# Walking a two-helix minibinder across a tryptophan-centered site

The most distinctive feature of this site is a tryptophan held out in a loop, with several tyrosines nearby. It belongs to the target, a DUF4859 domain-containing protein from *Phocaeicola dorei*, whose sequence is:

Target: MRFTFEVGVTDPTVSVVSVAFSSDNATVTLPVEDYKENIETVFDMSIEEFLAKAADNTDIKFCLADPSTGEWSDMGENYTANAPGYWMNTSGEAVSWGTDGYAAYIEYYSSDEACGVGYNDGLAVGTTGKMNVGWVDMNDTSKYFRFVINYTVE

That tryptophan is W97. Around it lie the aromatic residues W87, Y102, Y105, Y109 and Y119, and the acidic residues E107, D112 and D121. The loop serines S110 and S111 add a small, polar patch. A binder here therefore meets flat aromatic surface, negative charge and tight polar ground close together.

The binder is a 78-residue minibinder whose two helices supply the residues discussed below. It began as:

Starting design: VKEAIRIVEEAMERLTQERGVLRAIERLIQRYKTPNAAEQKEIVFEALIDVNDRLGVLLKIRRALKKELKELEAEENQ

Folding the sequences together gives this model.
Amino acid sequence: MRFTFEVGVTDPTVSVVSVAFSSDNATVTLPVEDYKENIETVFDMSIEEFLAKAADNTDIKFCLADPSTGEWSDMGENYTANAPGYWMNTSGEAVSWGTDGYAAYIEYYSSDEACGVGYNDGLAVGTTGKMNVGWVDMNDTSKYFRFVINYTVE
Amino acid sequence: VKEAIRIVEEAMERLTQERGVLRAIERLIQRYKTPNAAEQKEIVFEALIDVNDRLGVLLKIRRALKKELKELEAEENQ
């Protein structure tokens, strides 16, 4: 039985994150440093090089995974390159900020070297949702790292 | 060089705090459907863009200063 080998095998392209939102916990920070090993592996570069490129949001771009096609999308509501991000409904589809379907957001703050994750605090307690976002090498889209964020409003 | 880095980092910290306040205001606007909510949302959105642009400039300056400091310290340790 090689059970221990199977436990040691991970997919470096993805990190599954669980978030519990509440009025006392309205935002969550995801520091890039916490994912250093995965990021250096999938992009074949040092974390310092990754951070410099991610800050420009051009060659390594913060992207939404389109739930309808499974393809990366860089189309949607974004701030500037300095804080790329997406507002989403509970299904993880991009929506405009302030629309009826808006449930949650994730934004990358290059100055913080971290993502900020927050929610529409008008959502009912018990609401669940998901976000599927990450960084893609725009010159080689086989190189990517993504968060799969599952959240619950408490 | 160390002094310049400290000044830049203090400015970035202040801007990060301002971003936090703007995000809190954004949540209040989202929660309460005021008669002027659309206009208020646009004002907050434009302010967040401005803060993030200023943080981007300071990040580039800090990166350049830290590179210079690293080179100076390497010479001193020879």

The starting design had no reliable predicted placement on the target, so its contacts could not be read. All structures and outcomes here are computed judgments of interface quality, and no experiment stands behind them.

## Step 1: E26V + R27Y

Both mutations sat side by side on helix 1, replacing an acid with valine and a base with tyrosine. What the old residues touched was unknown, because the parent had no dependable pose.

Predicted affinity fell, and the parent was kept. The variant had no dependable pose either, so the contacts cannot explain the result.

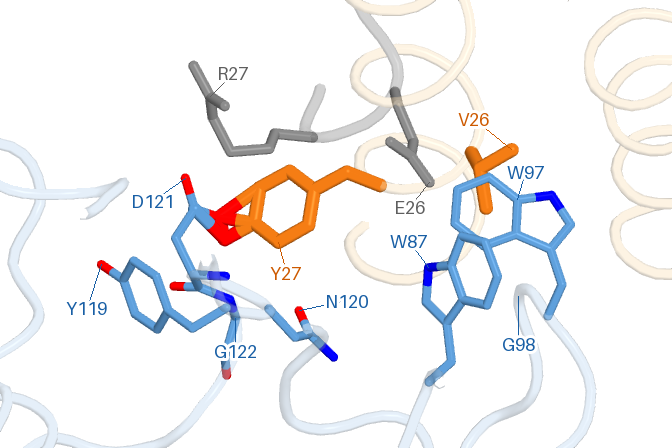
Binder mutations R27Y and E26V near target residues W87, W97 and D121, with old side chains in gray, new ones in orange and target residues in blue. In every panel, a dashed line is a polar contact in that particular model; some don't hold up in repeat predictions, and the text doesn't count them.

## Step 2: T16K + I49Q

T16 lay on helix 1 and I49 on helix 2. Neither had contacts that could be trusted in the parent.

The pair was predicted to strengthen binding and became the new parent. A usable pose now appeared: K16 formed a salt bridge with the target's D112, while Q49 grazed N78, Y79 and T80. Opposite charges probably helped at position 16, but the two mutations came together and the credit cannot be divided.

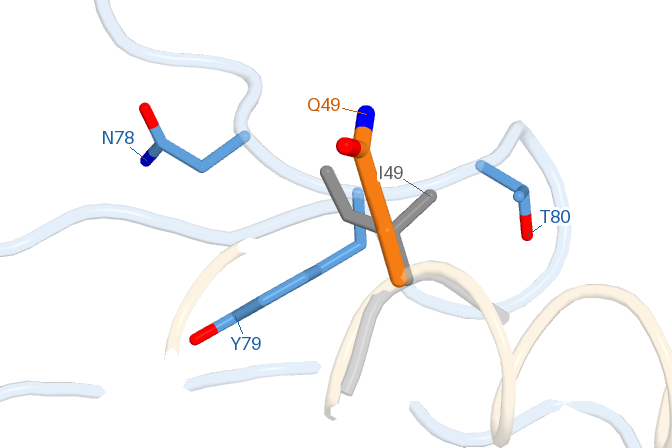
Binder mutation I49Q near target residues N78, Y79 and T80.

## Step 3: G56L

G56, on helix 2, made only light contact with the target's N82. The mutation put a bulky nonpolar side chain in place of none.

The variant came out far behind in the prediction, and the parent stayed. Its placement on the target was no longer reliable. Leucine's size is the likely problem where the parent had only a glycine.

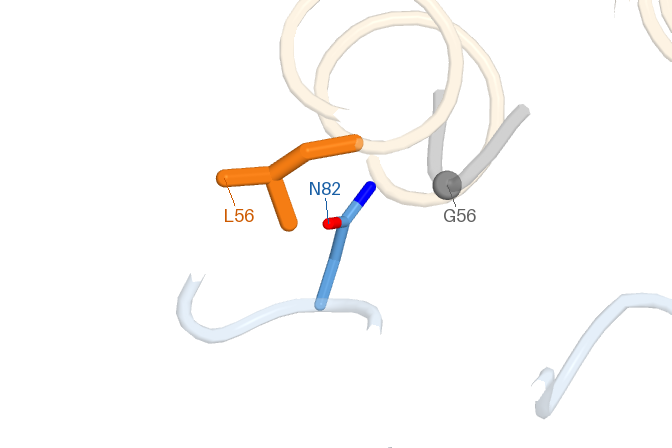
Binder mutation G56L near target residue N82.

## Step 4: R31F + F45Q

R31, on helix 1, held a salt bridge with the target's D121. F45, on helix 2, lay against N78 and W87. One mutation removed a charge, the other an aromatic ring.

Predicted affinity dropped sharply, so the parent was retained. No trustworthy contacts remained for either new residue. Losing a partner for D121 and a ring beside W87 could each have hurt, and this step cannot separate them.

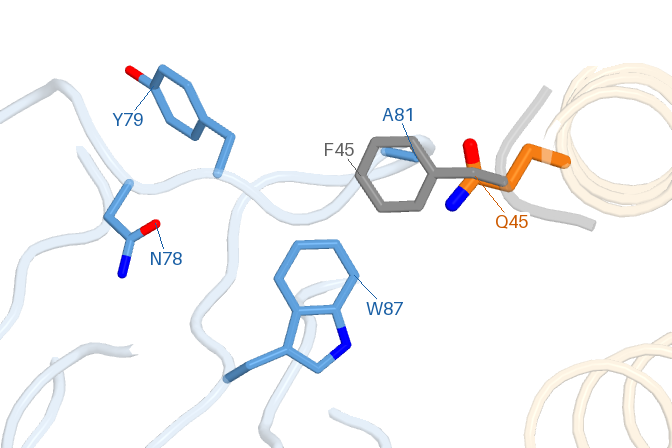
Binder mutation F45Q near target residues N78, Y79, A81 and W87.

## Step 5: R23N + G56E

R23, on helix 1, rested on the target's Y105 and formed a salt bridge with E107. G56 again only brushed N82.

Together the mutations were predicted to be strongly deleterious, and the parent was unchanged. The pose was lost once more. Asparagine has no charge to offer E107, but glutamate also added bulk at position 56, where leucine alone had already done badly, so the blame is shared.

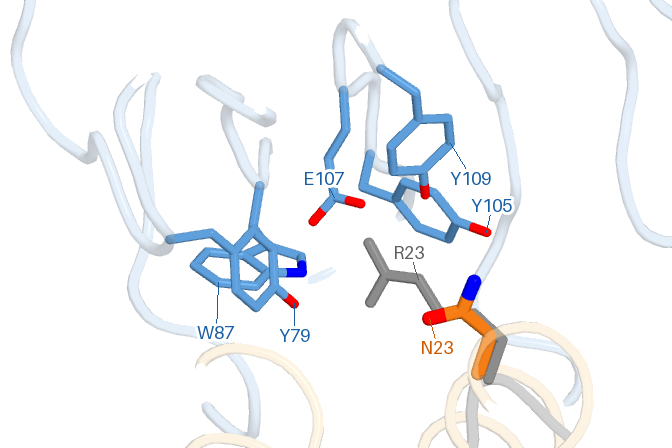
Binder mutation R23N, laid onto the earlier design's pose, near target residues Y105, E107 and Y109.

## Step 6: K41M

K41, on helix 2, lay against W97, and its side chain hydrogen-bonded to that residue's backbone. The mutation exchanged a charged side chain for a nonpolar one of similar length.

Predicted affinity rose by a large margin, and M41 was carried forward. It still covered W97, now with a hydrogen bond from its own backbone. Elsewhere, K16 gained a hydrogen bond to the backbone of S111, E26 traded its bond to W97 for one to Y102, and R31 settled against D121. An uncharged side chain probably suits the tryptophan's broad nonpolar face better.

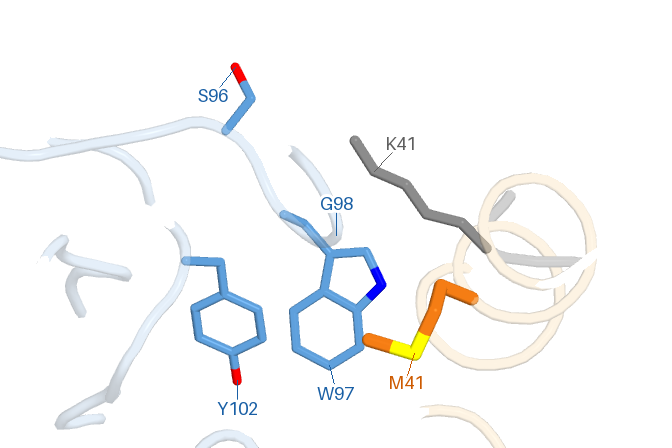
Binder mutation K41M near target residues S96, W97, G98 and Y102.

## Step 7: L55G + K66R

L55, on helix 2, pressed against the target's S111. K66, farther along the same helix, had no lasting contact with the target.

This pair was predicted to weaken binding greatly, leaving the parent in place. G55 only skimmed S111, K16 lost its contacts there, and E26 lost its bond to Y102. A new salt bridge between R62 and E113 did not make up for this. The lost nonpolar bulk at position 55 may have contributed, though the pairing leaves that open.

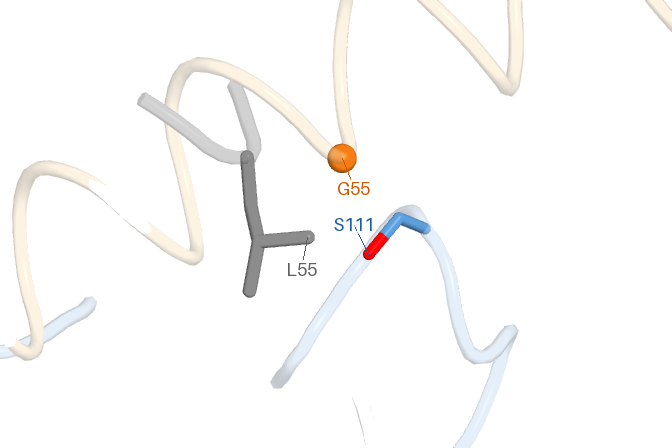
Binder mutation L55G near target residue S111.

## Step 8: K16T + A64I

K16, on helix 1, lay along S111 and D112 and hydrogen-bonded to the backbone of S111. A64, on helix 2, had no lasting target contact.

The variant fell far behind in the prediction, and the parent held. It also lost its reliable pose. Threonine is shorter than lysine and carries no charge to answer D112, a plausible cause, although A64I was not tested apart from it.

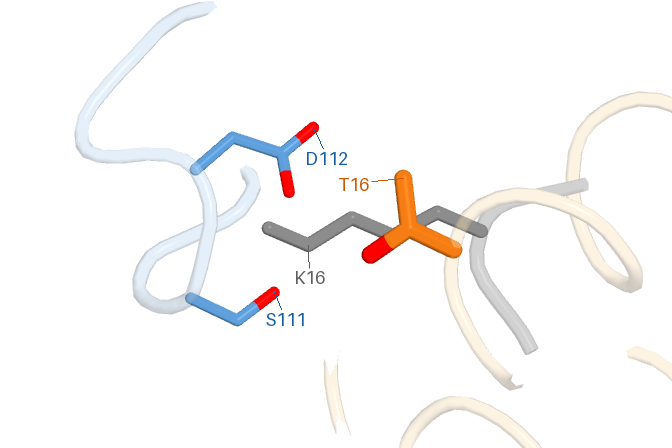
Binder mutation K16T near target residues S111 and D112.

## Step 9: Q49L

Q49, on helix 2, had only a glancing contact with the target's T80. Here a polar side chain gave way to a nonpolar one.

Predicted affinity decreased, and Q49 was kept. L49 actually gained contact, resting against Y79. More contact was evidently not enough; a polar side chain may simply fit better beside polar neighbors such as T80.

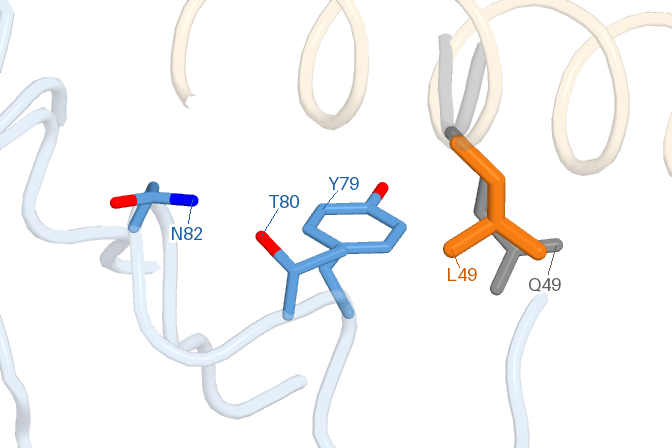
Binder mutation Q49L near target residues Y79, T80 and N82.

## Step 10: R19H

R19, on helix 1, lay over the target's Y109 and formed a salt bridge with D112. Histidine is shorter and mostly uncharged at neutral pH.

The mutation was predicted to be severely deleterious, so R19 remained. No dependable pose survived. As the only change made, it points to position 19 itself, and the weakened charge pairing with D112 is the likeliest reason.

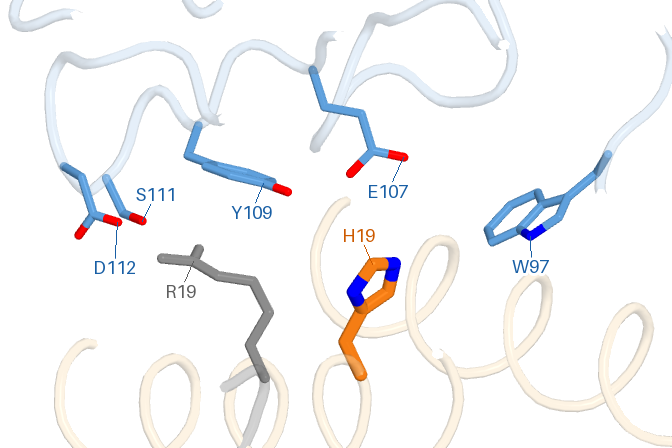
Binder mutation R19H near target residues Y109, S111 and D112.

## Step 11: Q49L + D53S

Q49 grazed T80, and D53, one turn farther along helix 2, made similarly slight contact with N82.

The double mutant was predicted to bind much more weakly, and the parent carried on. L49 lay against T80, S53 had no lasting contact, and K16 lost its hydrogen bond to the backbone of S111. Q49L had already scored poorly alone; losing the acid at position 53 may have added to the harm.

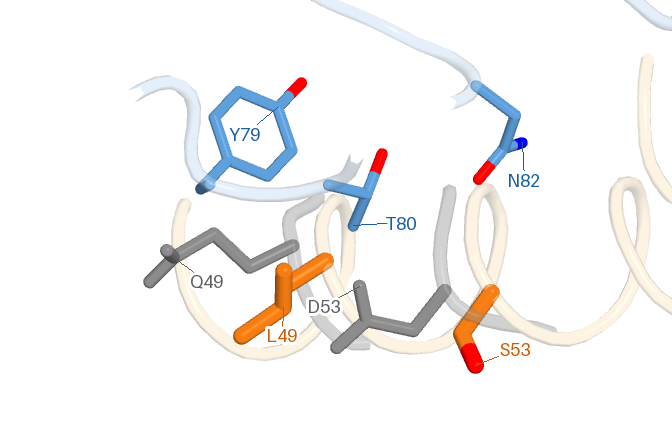
Binder mutations Q49L and D53S near target residues Y79, T80 and N82.

## Step 12: M12V + L59A

M12, on helix 1, rested on S111, while L59, on helix 2, covered both S110 and S111. Both mutations shortened nonpolar side chains.

The pair came out ahead in the prediction and became the parent. V12 now just touched S111, and A59 still lay against it. K16 gave up its S111 contacts, while R62 gained a hydrogen bond to that serine's backbone and R63 settled on A52. Smaller side chains may have made room for this exchange, but the two effects remain joined.

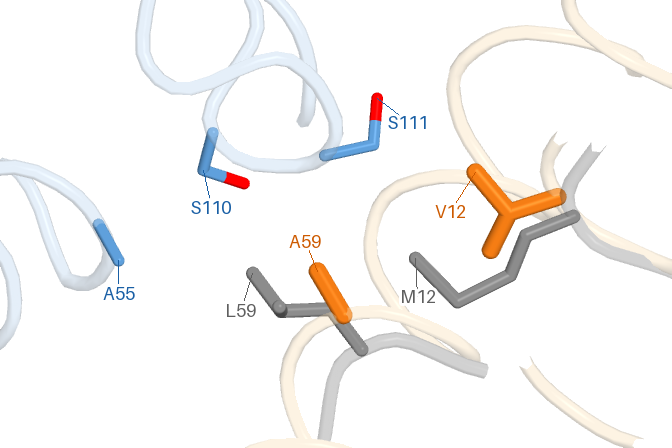
Binder mutations L59A and M12V near target residues A55, S110 and S111.

## Step 13: E42Q + K66R

E42, on helix 2, made marginal contact with W97, and K66 had no lasting contact.

The mutations were predicted to be neutral, and the parent was not replaced. Q42 kept the same faint touch on W97, and R66 came just within reach of E113. Such slight contacts fit a result with little change.

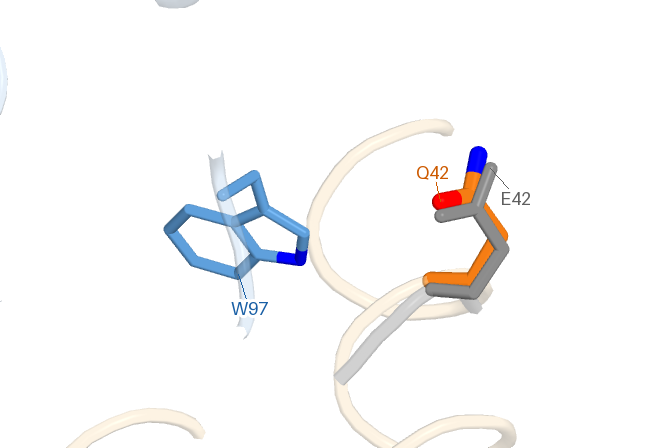
Binder mutation E42Q near target residue W97.

## Step 14: R14P + L55G

R14, on helix 1, had no lasting target contact. L55 lay against S111, as before.

Predicted affinity was essentially unchanged, and the parent stayed. G55 only skimmed S111, but V12 moved onto that serine and N52 onto Y109. A59 shifted from S111 to S110, and R31 lost a hydrogen bond to S23. These gains may have offset the losses, so L55G did not bring the steep drop seen with K66R in the earlier parent.

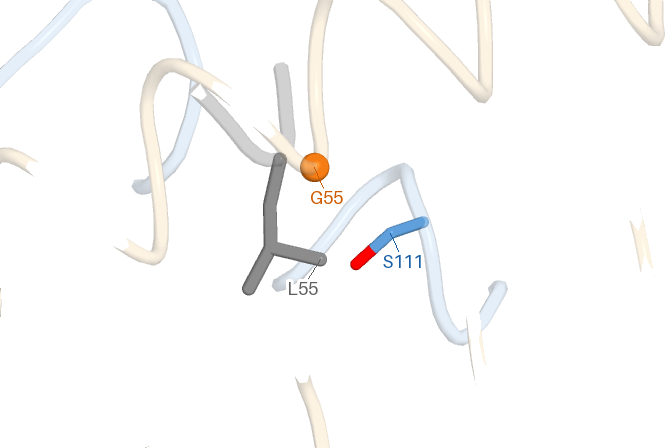
Binder mutation L55G near target residue S111.

## Step 15: K66R

K66 had no lasting target contact, and the mutation kept its positive charge.

It was predicted to be neutral, so the parent was kept. R66 found no steady partner either. Q30 lost its hydrogen bond to N120, with no visible effect on the prediction. Like charge for like charge, away from the interface, gives little reason to expect more.

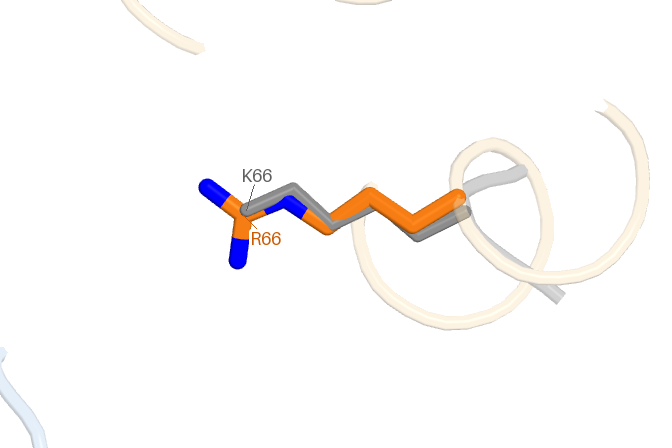
Binder mutation K66R, with no target residue close enough to be drawn.

## Step 16: D50E + L55G

D50, on helix 2, had no lasting contact with the target, whereas L55 rested on S111.

The prediction barely moved, and the parent was retained. E50 found no partner and G55 only brushed S110 and S111. V12 and N52 again picked up contacts, with S111 and Y109. Q30 exchanged its contacts with Y102 and N120 for a hydrogen bond to the backbone of D121, and L48 left W97. Gains and losses may have balanced.

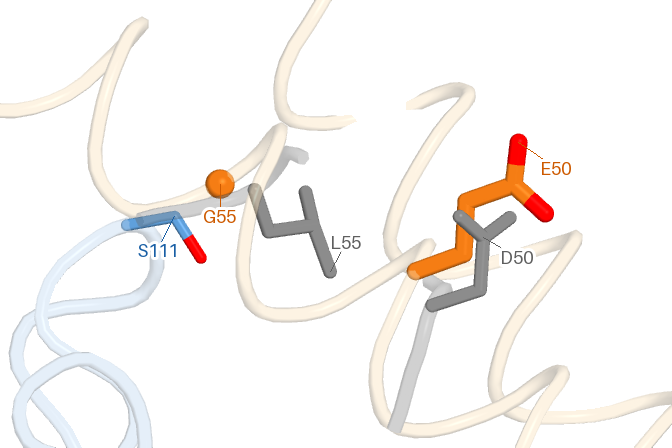
Binder mutations L55G and D50E near target residue S111.

## Step 17: R63I + K66R

R63, on helix 2, lay against the target's A52, while K66 had no lasting contact.

Predicted affinity held level, and the parent was unchanged. I63 still covered A52, which a nonpolar side chain can do as well as an arginine. R66 formed a salt bridge with E113, but E26 and Q30 lost contacts with Y102, and Q30 also lost its bond to N120.

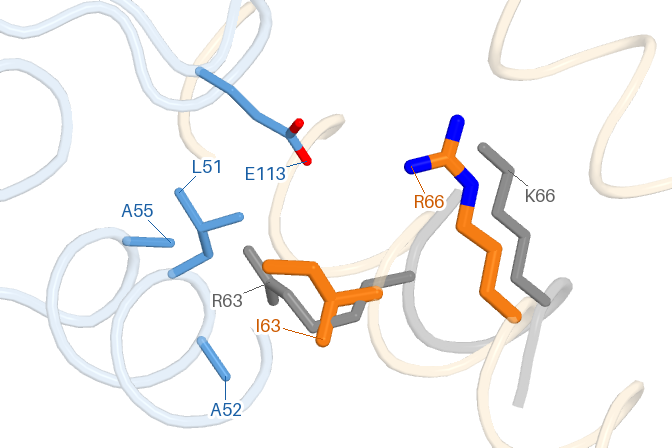
Binder mutations R63I and K66R near target residues L51, A52, A55 and E113.

## The best design

The best design was the parent set at step 12, carrying M12V, T16K, K41M, I49Q and L59A. It was predicted to bind far better than the starting design, with a confident modelled interface.

Final design: VKEAIRIVEEAVERLKQERGVLRAIERLIQRYKTPNAAEQMEIVFEALQDVNDRLGVLAKIRRALKKELKELEAEENQ

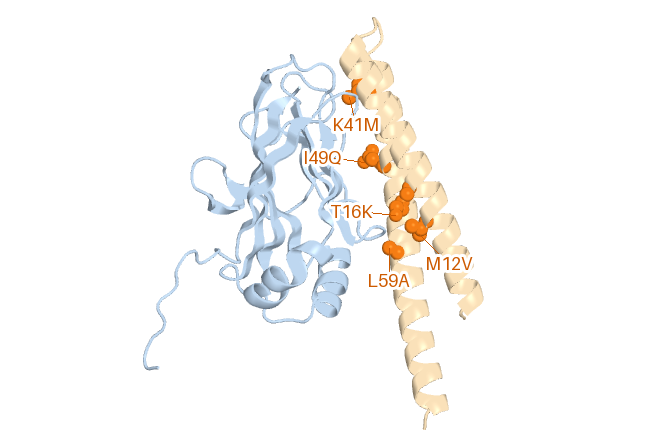
The whole final complex, with the target in pale blue, the binder in pale orange and the side chains that differ from the start as orange spheres.

## What this target wants from a binder

The predictions favor a nonpolar patch over W97 and W87, built from M41, V44, F45 and L48 on helix 2. Methionine over lysine at position 41 is the clearest lesson, since it was tested alone. F45 looks valuable too, but it was changed only together with R31.

Along helix 1, they favor positive charge facing the target's acids: R19 toward D112, R23 toward E107 and R31 toward D121, with K16 also beside D112. Only R19 was tested by itself; the evidence for the others comes from paired mutations.

Near S110 and S111, small side chains at positions 12 and 59 did well as a pair. Position 49 favors polar glutamine over leucine, and position 56 is best left as glycine, since both larger replacements accompanied steep predicted losses. Position 66 tolerates lysine or arginine, and position 55 appears forgiving only in the later parent.

What to avoid, then, is bulk at position 56, loss of positive charge opposite the acids, and the assumption that more contact always means better predicted binding.